Reshaping a minibinder against a Bacillales sigma factor

The binder covered a largely helical surface of an ECF-type RNA polymerase sigma factor from Bacillales, where aromatic and aliphatic side chains lay among charged ones. Every structure and binding outcome here was computed, and none was measured.

Target: MKEENVKPWLFRMRQGEEEAFQEVYRATRTYAYNLIYFLAPHKQDVDDMMSEVYVELIRSIDRYDVEQPFIPWFNGLIVRQVRNWNRSIWRRFRLLERVKEKGYEAPVAGMEDKLGAISDELEVIPAVEKLSFKLKEIVVLRYYQNCSLEEIAAILQIPLGTVKSRHHLAMKKLREHFEHRINPEEASFHVH

Starting binder, 64 residues: PRDKFPGLTPKQRRMLRSFLRKQFRIFKVEARRQGISGTEAEFLELFAKEWGLDVEHVRALWAE

Co-folded model of the target and the binder:
């Protein structure tokens, strides 16, 4: 997703052109799905979260400052909606008893490759999934969305020092996770 | 099910309504191309399920 492919439609959407939202959705939907998928603790919720994000986009587009980049603003909107969904415990807690799941799939390439430099291997996605949401959002924005720590601070509306400390803690937890695992044959150069 | 559409102005609701109607039209064309047949109501239930929406909320929005 590129800013120049979305911004003309965002302006027209704010002017009330009903068809403009279709073009915003078309230009953004894969990006939003992938980000939601990495953030969501339960992948069966991803479609519900997609709907929440786009209804909120309609609700809040008039507050978007068109002089600022859209993608960071949209990242912030997505993260806030996923965070709110996770806090809405009345919707999800009773599902866990019976799930037979498998409703996921989207092969979201790129995050495992980008995190390979911080891990010699292995099952990076499951390790990221074990992080608290406040740590996970830092890792996903940093390594999947290629945001700087300063951009993450702006996106999440938290102090840069907080981002730096959460990033450090998240990397420490990921490193500890891989250092304490039994080394499978496939892990090559840091085994042992 | 919960209302996913609270707090929208009339303009925003029209935009959402127009969007969902177009997406439903696209959904039906694609379903028929894959050989899936059904009534309008059956397609709407499948569409709402694919979108994580309550079918009655979609019907209510379209009736506006």
């Amino acid at each position: 997703m590129k800013e120049e492919n979305v911004k003309p439609w965002l302006f027209r959407m704010r002017q009330g052109e009903e068809e403009a939202f279709q073009e915003v959705y078309r230009a953004t939907r894969t990006y939003a799905y992938n980000l939601i998928y990495f953030l969501a603790p339960h992948k069966q919720d991803v479609d519900d979260m997609m709907s929440e994000v786009y209804v909120e986009l309609i609700r809040s587009i008039d507050r978007y400052d068109v002089e600022q980049p859209f993608i960071p603003w949209f990242n912030g909107l997505i993260v806030r909606q996923v965070r709110n969904w996770n806090r809405s415990i009345w919707r999800r807690f009773r599902l866990l008893e019976r799930v037979k799941e498998k409703g996921y799939e989207a092969p979201v390439a790129g995050m495992e490759d980008k995190l390979g430099a911080i891990s010699d291997e292995l099952e990076v996605i499951p390790a990221v999934e074990k992080l608290s949401f406040k740590l996970k959002e830092i890792v996903v924005l940093r390594y999947y969305q290629n945001c700087s720590l300063e951009e993450i601070a702006a996106i999440l509306q938290i102090p840069l020092g907080t981002v730096k400390s959460r990033h450090h803690l998240a990397m420490k937890k990921l490193r500890e996770h891989f250092e304490h695992r039994i080394n499978p044959e496939e892990a090559s150069f840091h085994v042992h | 099910p919960r209302d996913k559409f609270p707090g929208l102005t009339p303009k925003q609701r029209r935009m959402l309504r127009s969007f969902l109607r177009k997406q439903f039209r696209i959904f039906k064309v694609e379903a028929r191309r894959q050989g899936i047949s059904g009534t309008e109501a059956e397609f709407l239930e499948l569409f709402a399920k694919e979108w994580g929406l309550d079918v009655e909320h979609v019907r209510a929005l379209w009736a506006e």

The binder's first helix lay across target Phe21, Tyr25 and Ile58, while its N-terminal loop reached target Asp48, Glu52 and Arg59. Each step applied three swaps to the incumbent, the best design so far. Swaps always refer to binder residues.

As far as predicted binding went, the first step, Pro6Ala/Arg21Lys/Glu50Asp, was beneficial, and it became the incumbent. Ala6 kept proline's backbone hydrogen bond to target Arg59, position 21 still made no steady contact, and Asp50 sat near the like charge of target Asp47. These contacts did not explain the gain.

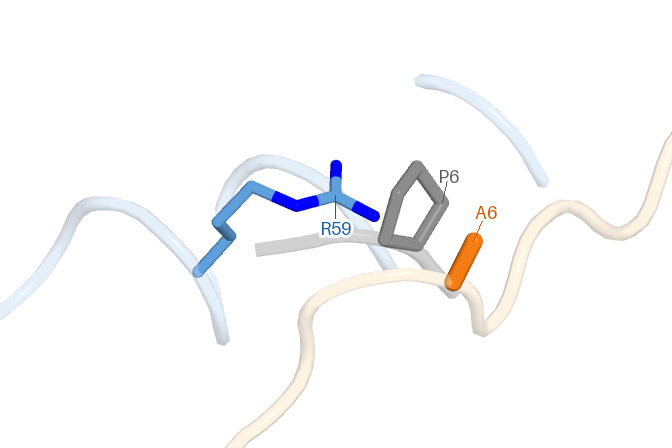
Pro6Ala beside target Arg59, with the old side chain gray, the new one orange and target residues blue. Dashes in these pictures mark polar contacts in a single prediction; the text follows the consensus of the predictions, so the two can differ.

Phe5Asp/Gln12Tyr/Ser18Tyr seemed to diminish predicted affinity greatly, leaving no reliable pose. Phe5 had rested on target Val55, Ser18 on target Glu18, and Gln12 had hydrogen-bonded to the backbone of target Ile58. A charge replacing a hydrophobic contact, or crowding by the tyrosines, could have been responsible.

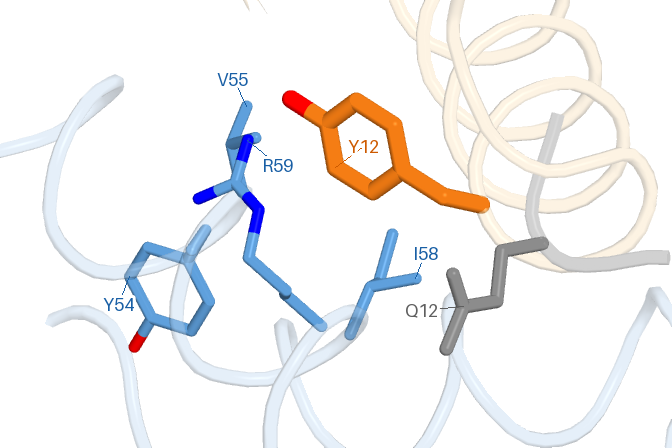
Gln12Tyr laid onto the earlier pose, near target Tyr54, Val55, Ile58 and Arg59.

With Gln12Met/Leu16Asn/Leu53Ile, the binder was expected to bind far less avidly, and could not be placed with confidence. Gln12 and Leu16 had both leaned on target Ile58, and Leu53 on target Ser51. Methionine lacks glutamine's hydrogen-bonding amide and asparagine is a poor partner for isoleucine, so this patch may have suffered twice.

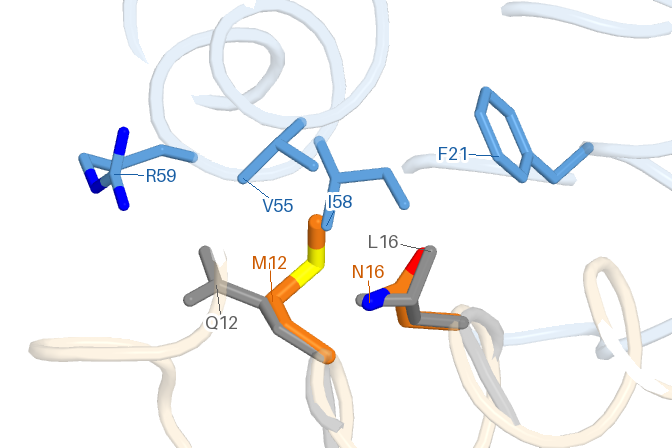
Gln12Met/Leu16Asn laid onto the earlier pose, near target Phe21, Val55, Ile58 and Arg59.

Lys4Ala/Phe5Met/Met15Tyr was flagged as probably much looser than the incumbent, with no dependable modelled complex. Lys4 had formed a salt bridge with target Asp48 and a hydrogen bond with Ser51, neither possible for alanine's side chain. Phe5 had covered target Val55, and Met15 had fitted against target Met13, Gly16 and Phe21, where a rigid ring may have been awkward.

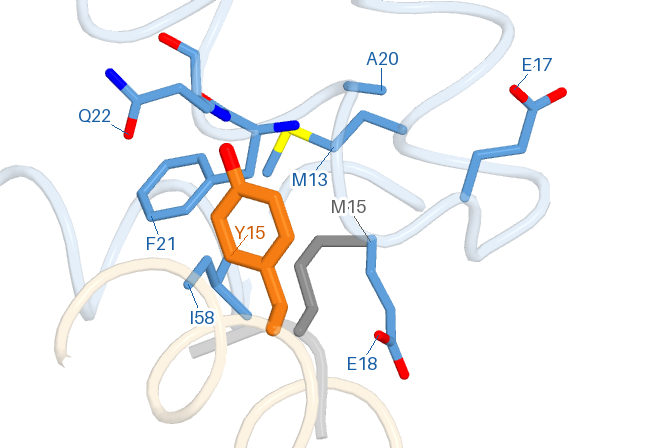
Met15Tyr laid onto the earlier pose, with target residues including Met13, Phe21 and Ile58.

For predicted binding, Arg2Asp/Lys4Ile/Phe19Asp was severely detrimental, and no convincing pose emerged. The swaps removed the positive charges paired with target Glu52 and Asp48, and put a carboxylate where Phe19 had met target Phe21, Gln22 and Tyr25. Either change was plausibly costly.

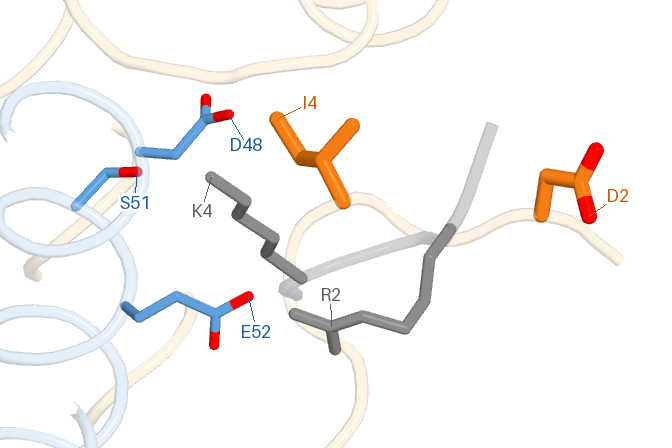
Arg2Asp/Lys4Ile laid onto the earlier pose, near target Asp48, Ser51 and Glu52.

Lys11Met/Asp50Glu/Gly52Ala appeared to leave modelled affinity intact, and the incumbent stayed. Met11 still touched target Gly16 but lost lysine's hydrogen bond to the backbone of target Arg14. Glu50 only grazed target Asp47, while Ala52 settled against target Asp47 and Asp48. Either these contacts mattered little or their effects cancelled.

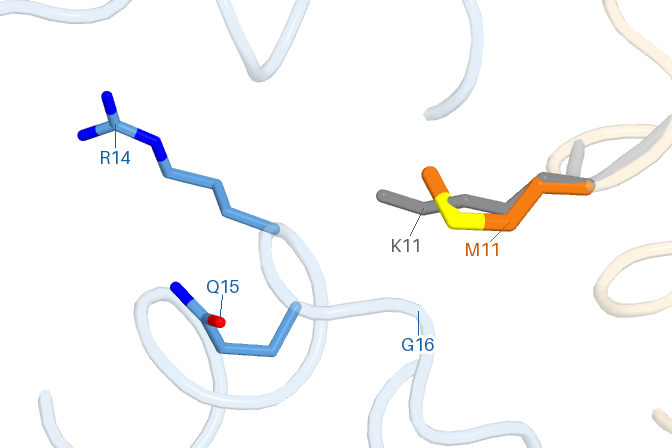
Lys11Met beside target Arg14, Gln15 and Gly16.

With Ser18Ala/Lys22Ile/Ile26Glu, the binder was predicted to bind more avidly, and this design became the incumbent. Ala18 added target Phe21 to its contact with Glu18. Ile22 gave up lysine's salt bridge to target Glu19 but lay against Phe21, Gln22 and Tyr25. Glu26 paired with target Arg29, where isoleucine had made no steady contact. Better nonpolar coverage of the aromatic rings was a plausible reason, though no swap was tested alone.

The pose also shifted. Binder Arg2 and Lys4 lost their salt bridges to target Glu52 and Asp48, respectively. Lys4 now paired with Glu52 and reached target Trp90, and binder Lys11 hydrogen-bonded to target Gln15.

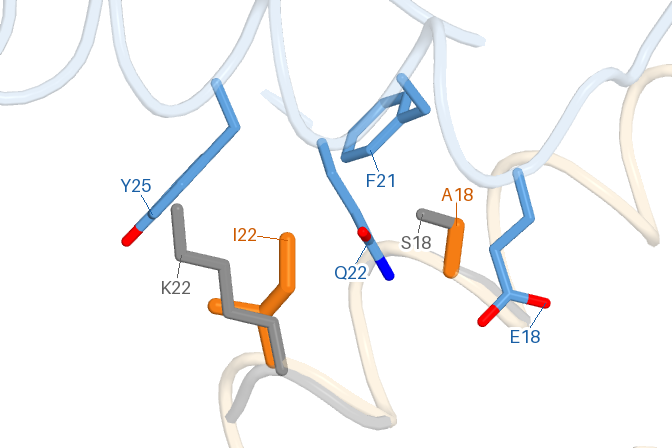
Ser18Ala/Lys22Ile near target Glu18, Phe21, Gln22 and Tyr25, with the old binder laid onto the new pose.

Phe19Ser/Lys21Tyr/Lys49Ile came out as probably far looser in the prediction. Phe19 had nestled among target Phe21, Tyr25, Ser51 and Tyr54. Serine kept only Phe21 of these, adding a hydrogen bond to Gln22. Tyr21 made no steady contact, Ile49 lost lysine's contact with target Leu95, and the pose moved. A small hydroxyl was probably a poor substitute for a ring among rings.

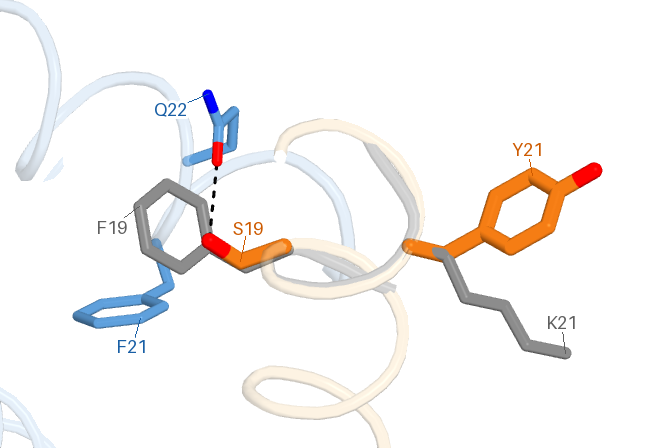
Phe19Ser/Lys21Tyr with target Phe21 and Gln22, the old binder laid onto the new pose.

In terms of computed binding, Leu8Lys/Gln12Asp/Lys49Met was strongly detrimental. Leu8 had lain against target Arg59, but lysine, sharing arginine's charge, did not. The shorter Asp12 scarcely reached target Ile58 and lost the hydrogen bond to the Arg59 backbone. Met49 retained target Leu95, which pointed suspicion at the other two swaps.

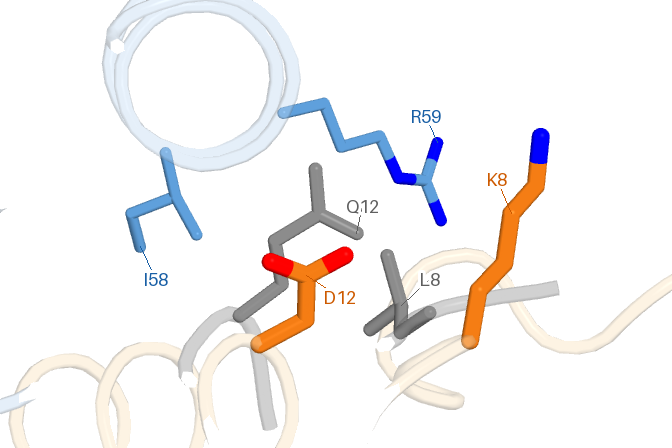
Leu8Lys/Gln12Asp beside target Ile58 and Arg59.

Arg14Asn/Glu26Ile/Ile36Val seemed to leave predicted affinity about the same, and was not carried forward. Asn14 stayed on target Gly16 without arginine's hydrogen bond to the Gln15 backbone, and position 36 still only brushed target Leu96. Ile26 gave up the salt bridge to target Arg29, and binder Asp50 lost its own to target Arg92, suggesting that neither bridge was essential.

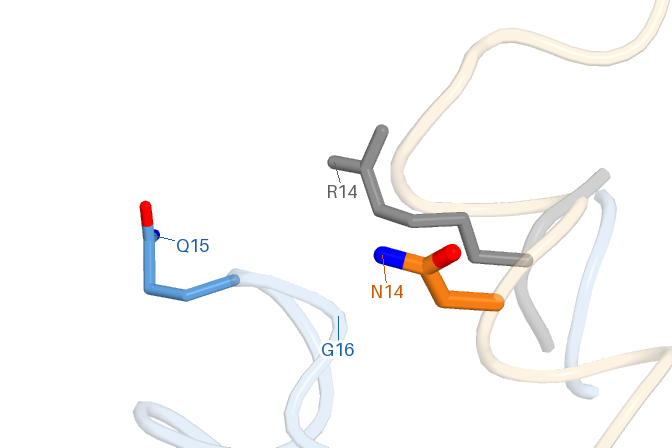
Arg14Asn beside target Gln15 and Gly16.

With Leu8His/Arg17Ile/Glu26Asp, the model suggested less avid binding. His8 hardly touched target Arg59, and Ile17 lost arginine's salt bridge to target Glu18. Asp26 left target Arg29 and sat near the like charge of Glu101. Since the Arg29 bridge had seemed dispensable, that repulsion or the other losses were likelier causes.

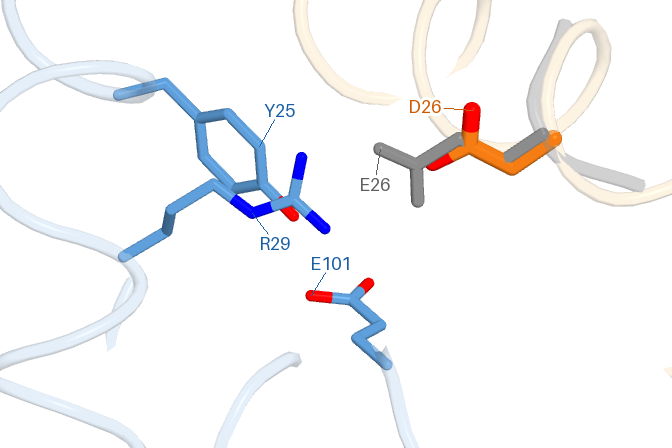
Glu26Asp with target Tyr25, Arg29 and Glu101.

Lys4Ala/Phe19Asn/Gln23Phe was flagged as probably much looser, and its predicted placement was unreliable. It removed Lys4's charge beside target Glu52, Phe19's ring in the aromatic cluster, and the amide through which Gln23 hydrogen-bonded to target Tyr25. Their separate costs could not be told apart.

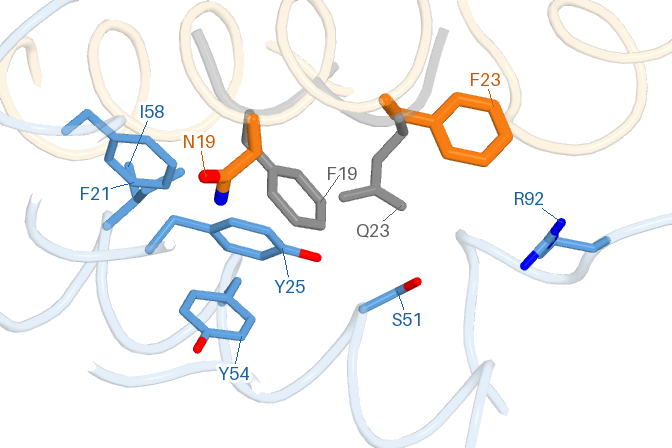
Phe19Asn/Gln23Phe laid onto the earlier pose, with target residues including Phe21, Tyr25 and Tyr54.

As far as modelled binding went, Lys21Trp/Phe27Glu/Arg33Asp was detrimental. Positions 21 and 33 lost only glancing contacts, but Phe27 had rested on target Leu96, whereas glutamate merely grazed Arg94. Binder Gln34, Lys49 and Asp50 also lost contacts with this target loop, suggesting that the ring had helped hold it.

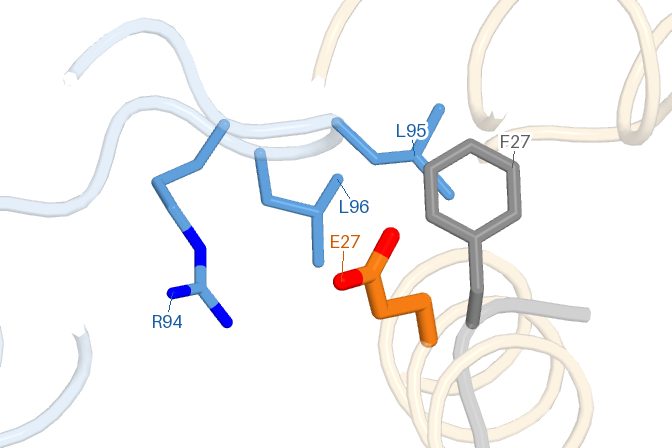
Phe27Glu beside target Arg94, Leu95 and Leu96.

Phe5Met/Phe19Met/Leu53Asn appeared to diminish computed affinity sharply. Position 5 still only skimmed target Arg59, and position 53 stayed out of steady contact. Met19 kept target Phe21, Tyr25 and Tyr54 but lost Ser51. The contact changes were modest for so large a drop; perhaps a flexible chain filled the site less well than a flat ring.

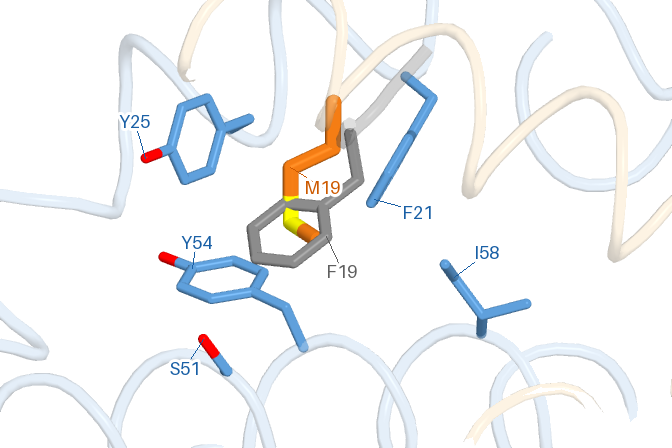
Phe19Met among target Phe21, Tyr25, Ser51, Tyr54 and Ile58.

With Asp3Asn/Lys11Arg/Trp51Phe, the binder was expected to bind much less avidly. Asn3 lost a slight contact with target Arg59. Arg11 traded the hydrogen bond to target Gln15 for one to the Arg14 backbone and a salt bridge with Asp62. Phe51 stayed on target Ser51 but exchanged Arg92 for Val55 and Trp90. Binder Lys4, Leu8 and Gln23 all lost contacts, so these conservative swaps may have unsettled the wider fit.

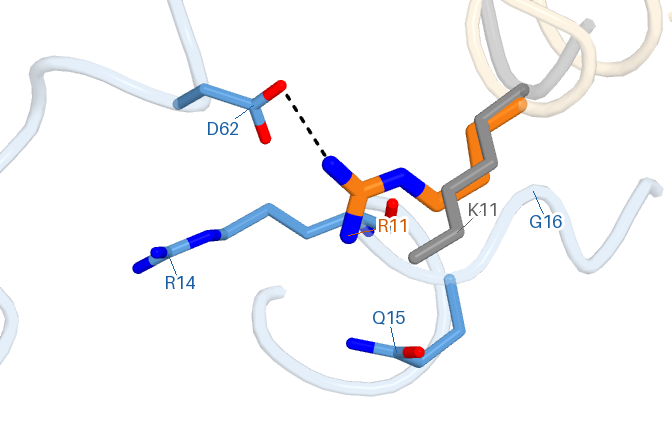
Lys11Arg with target Arg14, Gln15, Gly16 and Asp62.

Arg2Val/Gln12Val/Glu26Asp was predicted to be probably looser than the incumbent. Position 2 made no steady contact either way, and Asp26 missed target Arg29. Val12 still met target Ile58 but lost the hydrogen bond to the Arg59 backbone. Binder Lys4 and Ala6 also lost their backbone bonds to Arg59, hinting that Gln12 had helped position the N-terminal loop.

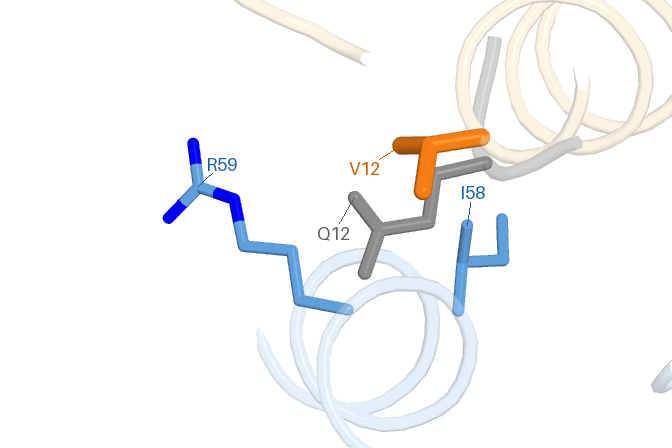
Gln12Val beside target Ile58 and Arg59.

The best design overall was the incumbent from the seventh step, carrying Pro6Ala/Ser18Ala/Arg21Lys/Lys22Ile/Ile26Glu/Glu50Asp. It was predicted to bind far better than the start, with a confidently modelled interface.

Final binder: PRDKFAGLTPKQRRMLRAFLKIQFREFKVEARRQGISGTEAEFLELFAKDWGLDVEHVRALWAE

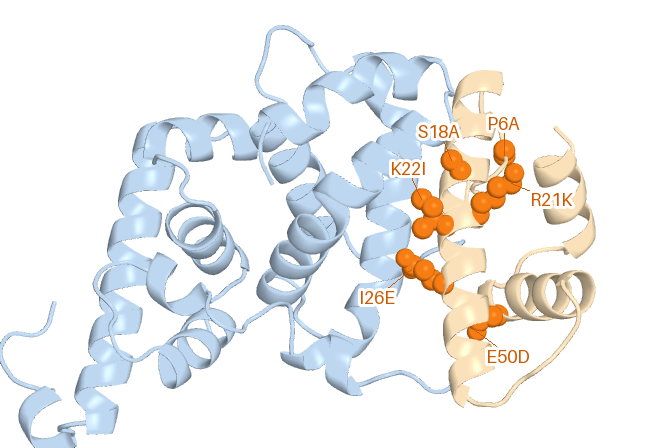
The whole final complex, with the target pale blue, the binder pale orange and side chains differing from the start as orange spheres.

Although the swaps always came in groups, the predictions favored a recognizable pattern. Target Phe21, Tyr25 and Tyr54 suited a nonpolar binder face, with an aromatic ring at 19 flanked by Met15, a small Ala18 and Ile22. Around target Ile58 and Arg59, they favored Leu8 and the hydrogen-bonding amide of Gln12, with a positive Lys4 near target Glu52. Along the target loop from Arg92 to Leu96, they favored keeping binder Trp51 and a hydrophobic Phe27.

Binder positions 14 and 26 tolerated losing their polar contacts, although both designs with Asp26 fared worse. Every variant that replaced Lys4, Leu8, Gln12 or Phe19 was predicted to bind less well, so the predictions argued against stripping the charge from 4, putting polar side chains at 8, exchanging the amide at 12 or giving up the ring at 19.